Mutating an antibody Fv against a Lactobacillales domain protein

The target is a domain protein from Lactobacillales, possibly one domain of a longer chain.

Target sequence: MTTDVEKQDVTTVFWTNVEWHLENKGWTWRNAFGYQGSIYKQKQSNISLAKVQEVATKLGIDDYAILFEEIPEIREVSK

Starting Fv, with VH and VL each numbered sequentially: VH: EVQLVQSGAEVKKPGESLKISCKGSGYRFAMNNLGWVRQMPGKGLEWMGIINLIDLETRYSPSFQGQVTISADKSITTAYLQWSSLKASDTAMYYCARARVKRSLDYWGQGTLVTVSS VL: DIVMTQTPLSSPVTLGQPASISCRSSQSLDDDNDETYLSWLQQRPGQPPRLLIYDISKRASGVPDRFSGSGAGTDFTLKISRVEAEDVGVYYCMQFQRLTATFGGGTKVEIK

Modelled complex:
Amino acid sequence: MTTDVEKQDVTTVFWTNVEWHLENKGWTWRNAFGYQGSIYKQKQSNISLAKVQEVATKLGIDDYAILFEEIPEIREVSK
Amino acid sequence: EVQLVQSGAEVKKPGESLKISCKGSGYRFAMNNLGWVRQMPGKGLEWMGIINLIDLETRYSPSFQGQVTISADKSITTAYLQWSSLKASDTAMYYCARARVKRSLDYWGQGTLVTVSS
Amino acid sequence: DIVMTQTPLSSPVTLGQPASISCRSSQSLDDDNDETYLSWLQQRPGQPPRLLIYDISKRASGVPDRFSGSGAGTDFTLKISRVEAEDVGVYYCMQFQRLTATFGGGTKVEIK
């Protein structure tokens, strides 16, 4: 299973990183995004470059590229 | 590998200031939350507060609000716990811990013993 | 503040026998996200605490499968299926809702 990172859709990777950052801030999906939050939580919503910038700004992230990387510590805990 | 290394033991007098440190390595320090926990001699664990290392926002336990300052310097991957005026009742072991997935405290520092006596 | 109450305060156990530790919160630990941030920590004598269980029932890395967690709402349980000598120490439950944590008072597990 740990080798099955594979074909994660970039949209899923993005929203998974968003979820992790929300949790670190103590925010809920609803607090951050209102009614749209329940939709984004499903991790399938399309993203435009403008949306990426908007979300990164909301999370206080200067280097938006980190929202497209799998965070190594998440993998460590899964074992 | 993840490590949290705390500054050494301190012996202080009441009224003195103190700043102890917790240096993280082996992980993305600035992407994680870090908390502080007090354990008075022979007692249980007490939550002091947390710092979010992305935005440097802090949140204190009510018992510790206004009593200590939590801060960090991301450039040297170090968090701090600070008193402006120590009391004898501050004698305790102090731990830092990384807050991780599902707010688990998954890695702990070795502890810093602070002794405050006249 | 959410008060976490642990029972028993002390649990002397014969080697190889089970131990069960209860933790009760003063209010439900569910939040707007339906997340329950409940963990169990072990502190061996003279050592810092270490994470055993998070998210109610998930074992941290390197924790043997004789440790299990369960519960919901206000009632949570840590079980050790067969206590070994290395399991001696104090066990704490911890809630971490809304970035404000509180600990239970601790349960000392010892070999009788």

All structures and outcomes here are predictions from a structural model, and none has been verified by measurement.

1. Compared with the starting design, our first baseline, the mutant carrying VH N33R shows a predicted loss of affinity. The asparagine in CDR-H1 rests against target N24 and hydrogen-bonds to its backbone. With arginine, the model finds no reliable binding pose, which suggests that a long, charged side chain cannot stand in for this short polar one.

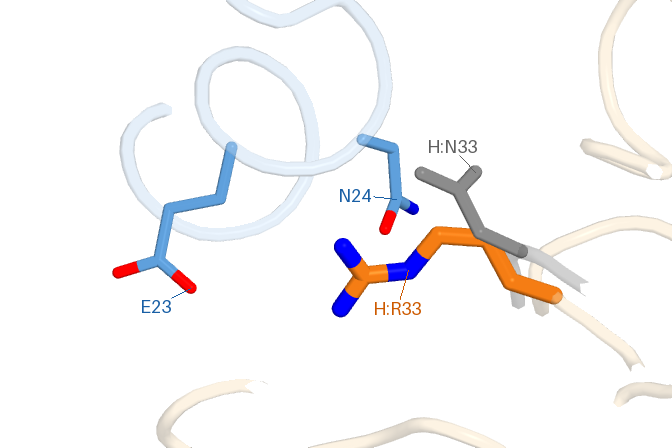
VH N33R is shown with the old side chain in gray, the new one in orange, and target E23 and N24 in blue. Each close-up shows one of several predicted models, with close polar atoms joined by dashes; some don't hold up in repeat predictions, and the text doesn't count them.

2. With VH D55Y, the Fv is expected to bind less readily than the baseline. The CDR-H2 aspartate forms a salt bridge with target K25, which a neutral tyrosine cannot make. The mutant's placement is uncertain, but losing that charge pair is a likely cause.

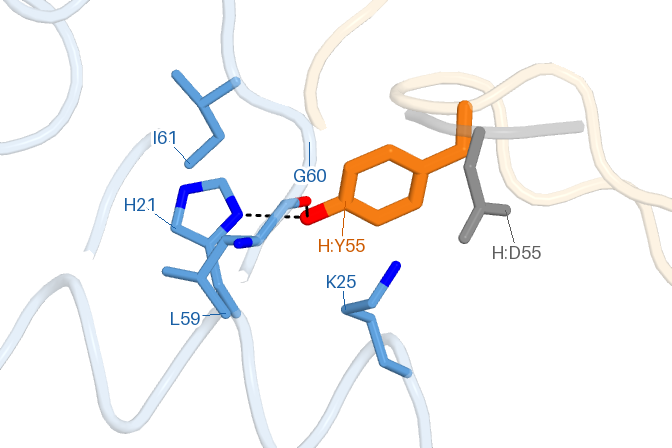
VH D55Y is shown with target H21, K25, L59, G60 and I61.

3. Swapping in VL L99R is predicted to leave an about equally good binder. The CDR-L3 leucine lies against target K25 and G26, whereas arginine hydrogen-bonds to the K25 backbone. VH R59 and VH R103 also gain hydrogen bonds to the backbone of target N24 and W27, respectively. The added contacts bring no clear advantage, and leucine stays.

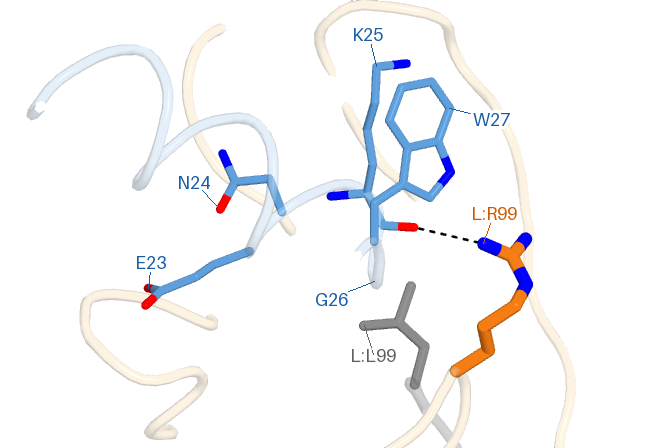
VL L99R appears beside target residues E23 through W27.

4. According to the structural model, VL L99Y decreases binding. Leucine's fit against target K25 and G26 gives way to a complex that cannot be placed with confidence. Since arginine is tolerated here, the difficulty may be the ring's rigid shape more than its length.

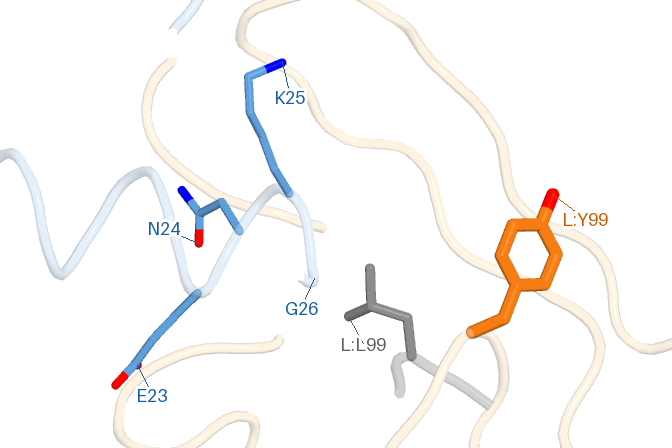
VL L99Y appears beside target E23, N24, K25 and G26.

5. Relative to the baseline, the VH N52Y mutant shows essentially no change in predicted affinity. This CDR-H2 position exchanges a hydrogen bond to the backbone of target N24 for packing against N24 and K25, while VH I54 gains contact with target I66. The packing may offset the lost bond. The mutation is not kept.

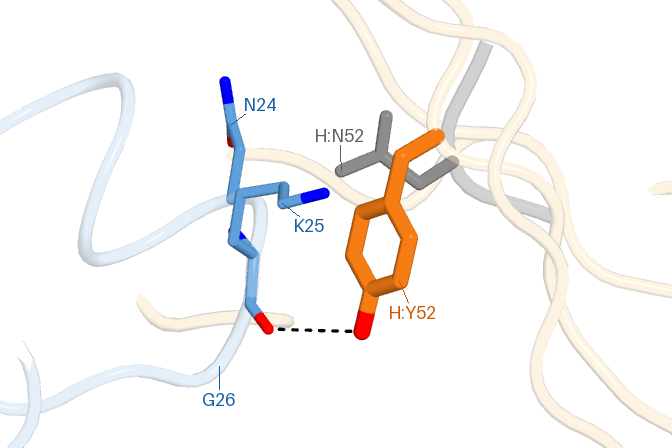
VH N52Y is drawn with target N24, K25 and G26.

6. Given VH V101Y, the Fv is expected to bind much as before. The CDR-H3 valine only grazes target E23, while tyrosine reaches target E19 with a hydrogen bond. Such a bond may gain little over the bonds both groups already make with water. The baseline is unchanged.

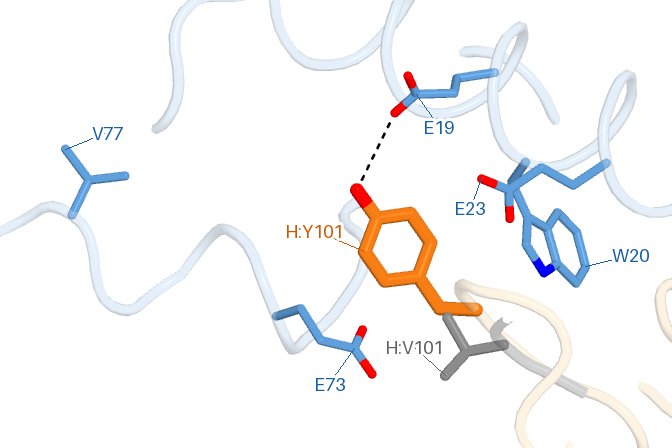
VH V101Y is shown with target E19, W20, E23, E73 and V77.

7. Introducing VH R28V leaves a weaker binder in the model. The CDR-H1 arginine forms a salt bridge with E69 in a target loop. Valine has neither the reach nor the charge to do so, which plausibly explains the loss, although the mutant offers no dependable pose to inspect.

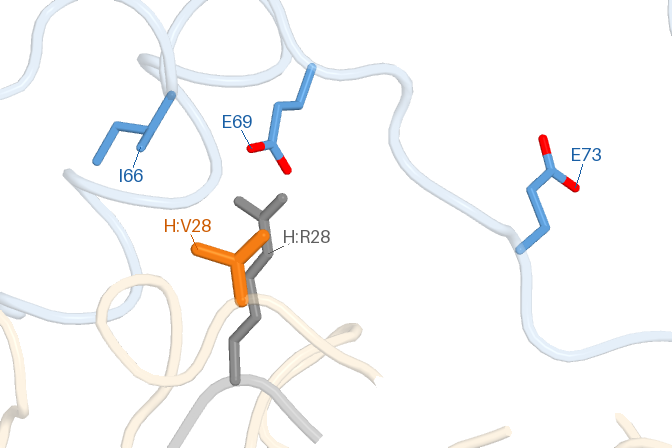
VH R28V is drawn with target I66, E69 and E73.

8. The model predicts that VH R100T greatly increases binding. The CDR-H3 arginine presses against target W20 and E73, whereas threonine merely brushes target N24. Around it, VH N32 gains packing and a hydrogen bond with target E73, VH R28 moves its salt bridge from target E69 to E73, and VH N33 loses its packing on target N24. Because threonine itself touches so little, the benefit probably comes from removing a bulky side chain that obstructs its neighbours. This mutant becomes the baseline.

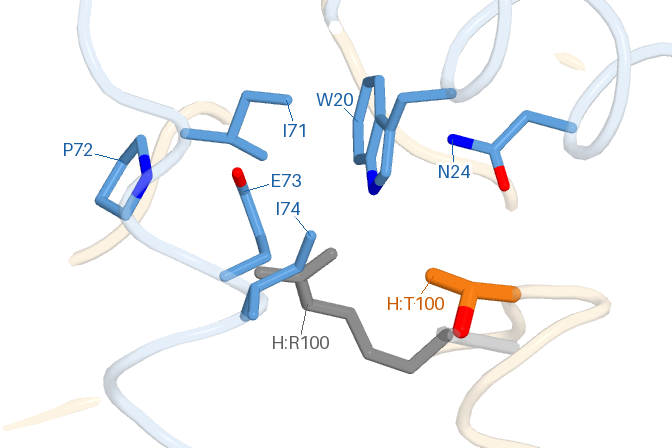
VH R100T appears with target W20, N24 and I71 through I74.

9. Against the new baseline, the VH N33Y mutant shows a large loss of predicted affinity. The asparagine still hydrogen-bonds to the backbone of target N24, and replacing it leaves no trustworthy pose. Arginine and tyrosine both fare badly here, suggesting a tight site suited to a small polar group.

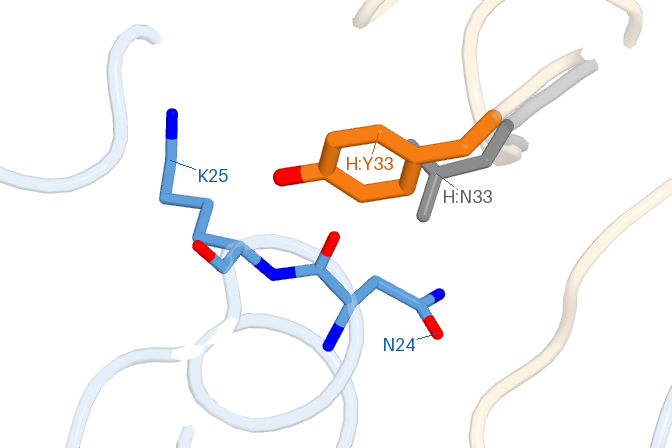
VH N33Y is laid onto the earlier design's pose, beside target N24 and K25.

10. Carrying VL S61D, the Fv is predicted to bind about as readily as before. The CDR-L2 serine makes a backbone-to-backbone hydrogen bond with target V77 and also bonds to the backbone of target K79. Aspartate simply rests against V77. VL Y54 loses contact with that valine, while VH R103 gains a hydrogen bond to the backbone of target I74. These changes seem to balance, and serine stays.

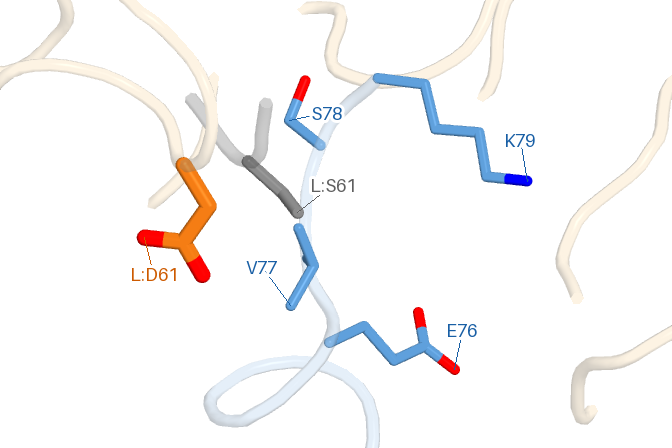
VL S61D is shown with target E76, V77, S78 and K79.

11. Swapping in VH N32K is expected to make a much weaker binder. The CDR-H1 asparagine contacts and hydrogen-bonds to target E73, and the lysine mutant has no well-defined pose. A positive charge near a glutamate looks attractive, but lysine may have the wrong geometry, or be repelled by VH R28, which already pairs with it.

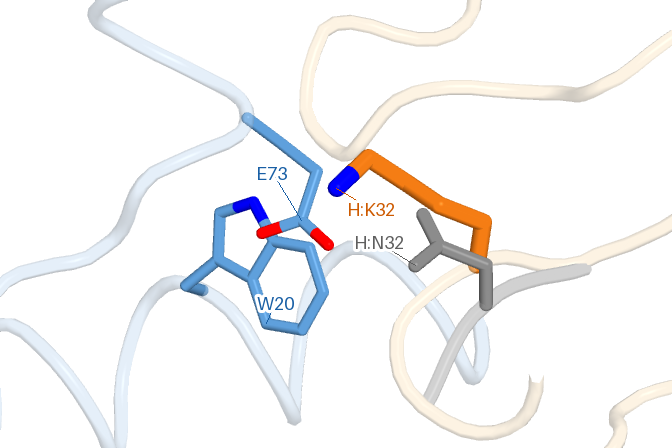
VH N32K is laid onto the earlier design's pose, beside target W20 and E73.

12. According to the model, VH R103F increases binding. The CDR-H3 arginine contacts target V77, whereas phenylalanine lies against W20, I74 and V77, all in target helices. A nonpolar side chain probably suits this hydrophobic patch better than a charged one. Elsewhere, VH V2 meets target E76, VH R98 meets target E73, and the VH V101 backbone bonds to target N24, although VH K102 loses its salt bridge with target E23. The mutation joins VH R100T in the baseline.

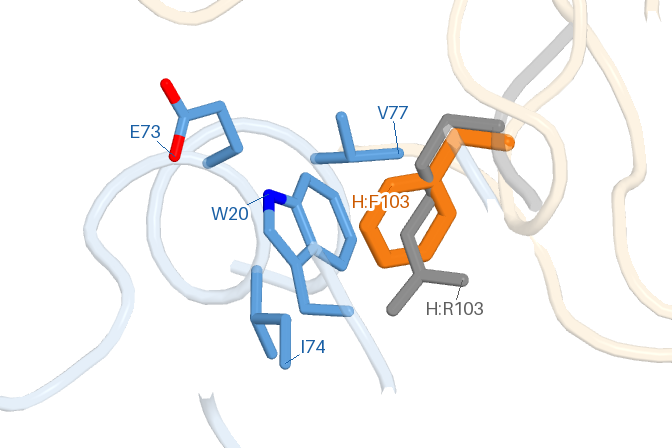
VH R103F is drawn with target W20, E73, I74 and V77.

13. Compared with that baseline, the VH N32Y mutant shows a gain in predicted affinity. Tyrosine keeps the packing and hydrogen bond with target E73 and adds contact with target W20. The pose shifts: VH M31 gains a backbone hydrogen bond to target W20 and contact with H21, VH R28 leaves target P72 and E73 to pair with E69 again, and VH V2 leaves target E76. Unlike lysine, tyrosine offers a ring and a neutral hydroxyl, which may suit adjacent aromatic and acidic partners. The mutation is carried forward.

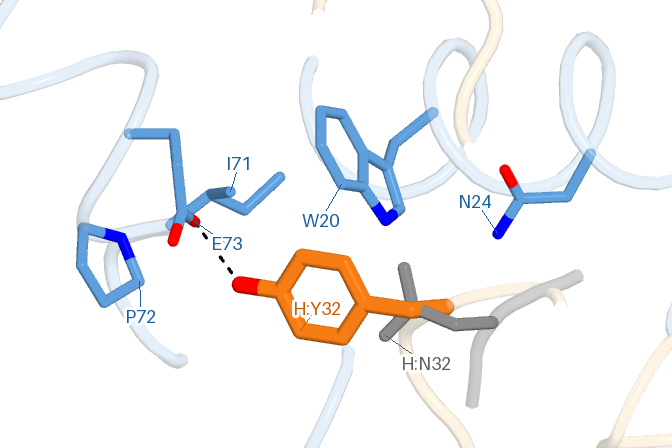
VH N32Y appears with target W20, N24, I71, P72 and E73.

14. With VH I54F, the Fv binds about as before in the model. The CDR-H2 isoleucine touches target H21, G60 and I61. Phenylalanine trades G60 for I66, while VH M31 loses contact with target I66 and I71. The ring appears mainly to redistribute hydrophobic packing, and isoleucine stays.

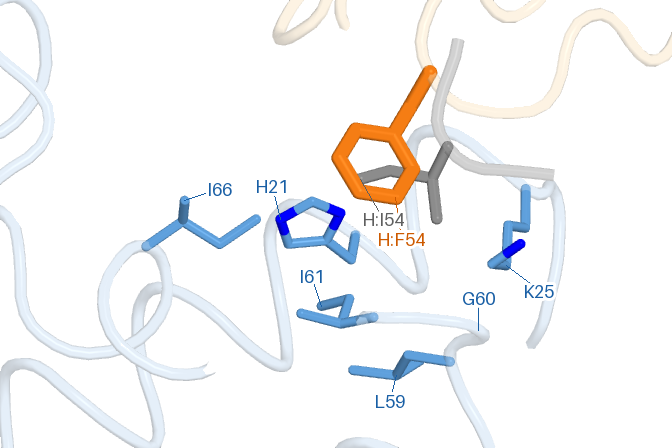
VH I54F is shown with target H21, G60, I61, I66 and nearby residues.

15. Substituting VH V101P is predicted to give an about equally good binder. Valine and proline both lie against target E23, though neighbouring VH K102 loses its packing there. Together with the earlier tyrosine mutant, this suggests a permissive position in CDR-H3. The baseline keeps valine.

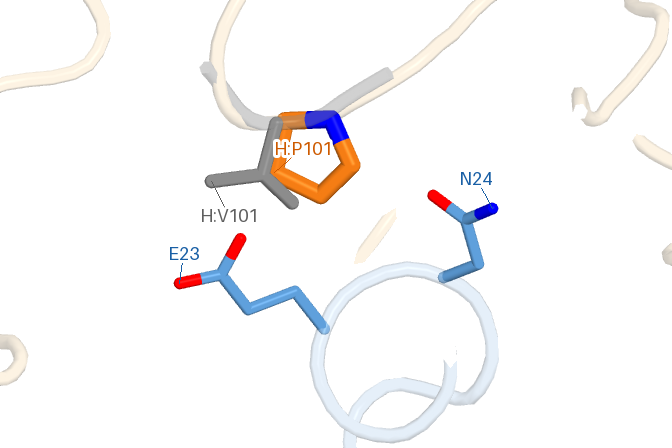
VH V101P is drawn beside target E23 and N24.

16. The model indicates that VH F103V leaves binding largely unaffected. Phenylalanine spans target W20, E73, I74 and V77, while valine reaches only E73. VH R28 gains packing on target E69, but VH M31 and VH K102 lose theirs on target H21 and E23, respectively. The contacts do not explain the tie, so perhaps the earlier gain owes more to removing arginine than to adding a ring. Phenylalanine is retained.

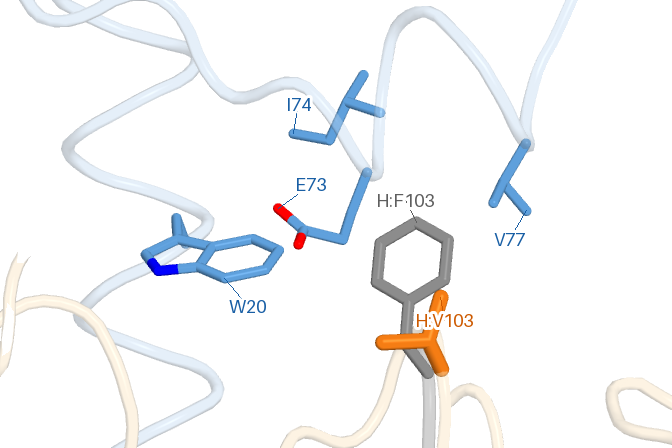
VH F103V appears with target W20, E73, I74 and V77.

17. Relative to the baseline, the VH R98M mutant shows a large drop in computed affinity. The CDR-H3 arginine forms a salt bridge with target E73, whereas methionine makes no lasting target contact. The pose shifts, and VH Y32 loses its hydrogen bond and packing with E73, although VH F103 gains contact with target E23 and N24. The charge pair probably anchors this part of the interface, and arginine stays.

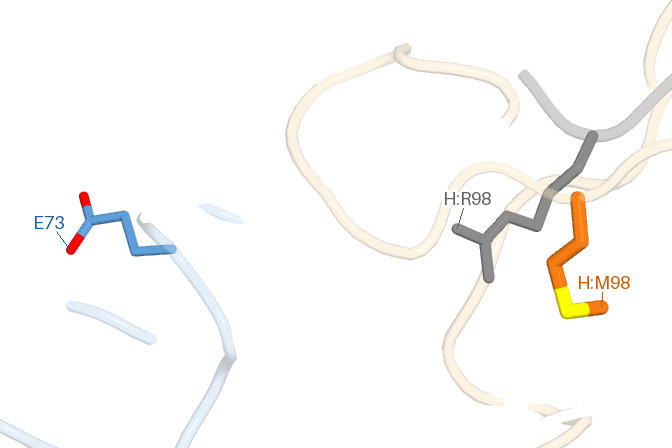
VH R98M is shown with target E73.

18. Bearing VL L99G, the Fv is expected to bind less readily. Leucine now covers target N24, K25 and G26, while glycine has no consistent contact, and VH N52 loses its hydrogen bond to the backbone of target N24. A side chain here seems to help seat this stretch of the target. The mutation is not kept.

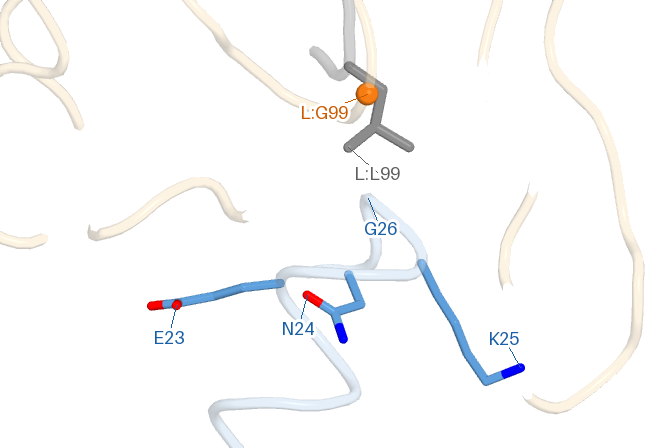
VL L99G is drawn with target E23, N24, K25 and G26.

The best design overall carries VH N32Y+R100T+R103F with an unchanged VL, and is predicted to bind far better than the starting Fv.

Final sequence: VH: EVQLVQSGAEVKKPGESLKISCKGSGYRFAMYNLGWVRQMPGKGLEWMGIINLIDLETRYSPSFQGQVTISADKSITTAYLQWSSLKASDTAMYYCARATVKFSLDYWGQGTLVTVSS VL: DIVMTQTPLSSPVTLGQPASISCRSSQSLDDDNDETYLSWLQQRPGQPPRLLIYDISKRASGVPDRFSGSGAGTDFTLKISRVEAEDVGVYYCMQFQRLTATFGGGTKVEIK

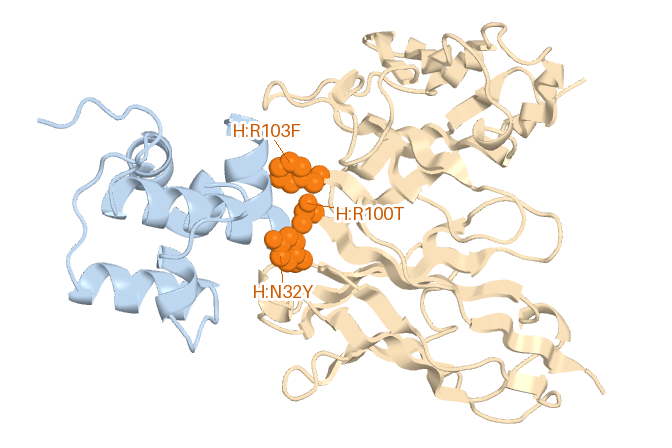
The final complex is shown with the target in pale blue, the binder in pale orange, and side chains that differ from the start as orange spheres.

The predictions favor a binder that engages both the helical stretch from target W20 to K25 and the region around target E73. They favor complementary charges, with VH R98 facing target E73, VH R28 facing E69 and VH D55 facing K25. They also favor a small polar side chain at VH 33 for the backbone of target N24, and tyrosine at VH 32 to span target W20 and E73. VH 100 does better with compact threonine, VH 103 with a nonpolar residue, and VL 99 with a sizeable, nonaromatic one such as leucine or arginine.

The modelled choices to avoid are arginine at VH 100 or 103, lysine at VH 32, bulky residues at VH 33, glycine or tyrosine at VL 99, and removal of the charges at VH 28, 55 or 98. VH 52, 54 and 101 and VL 61 tolerate the substitutions tried, but their new contacts bring no clear gain in predicted binding.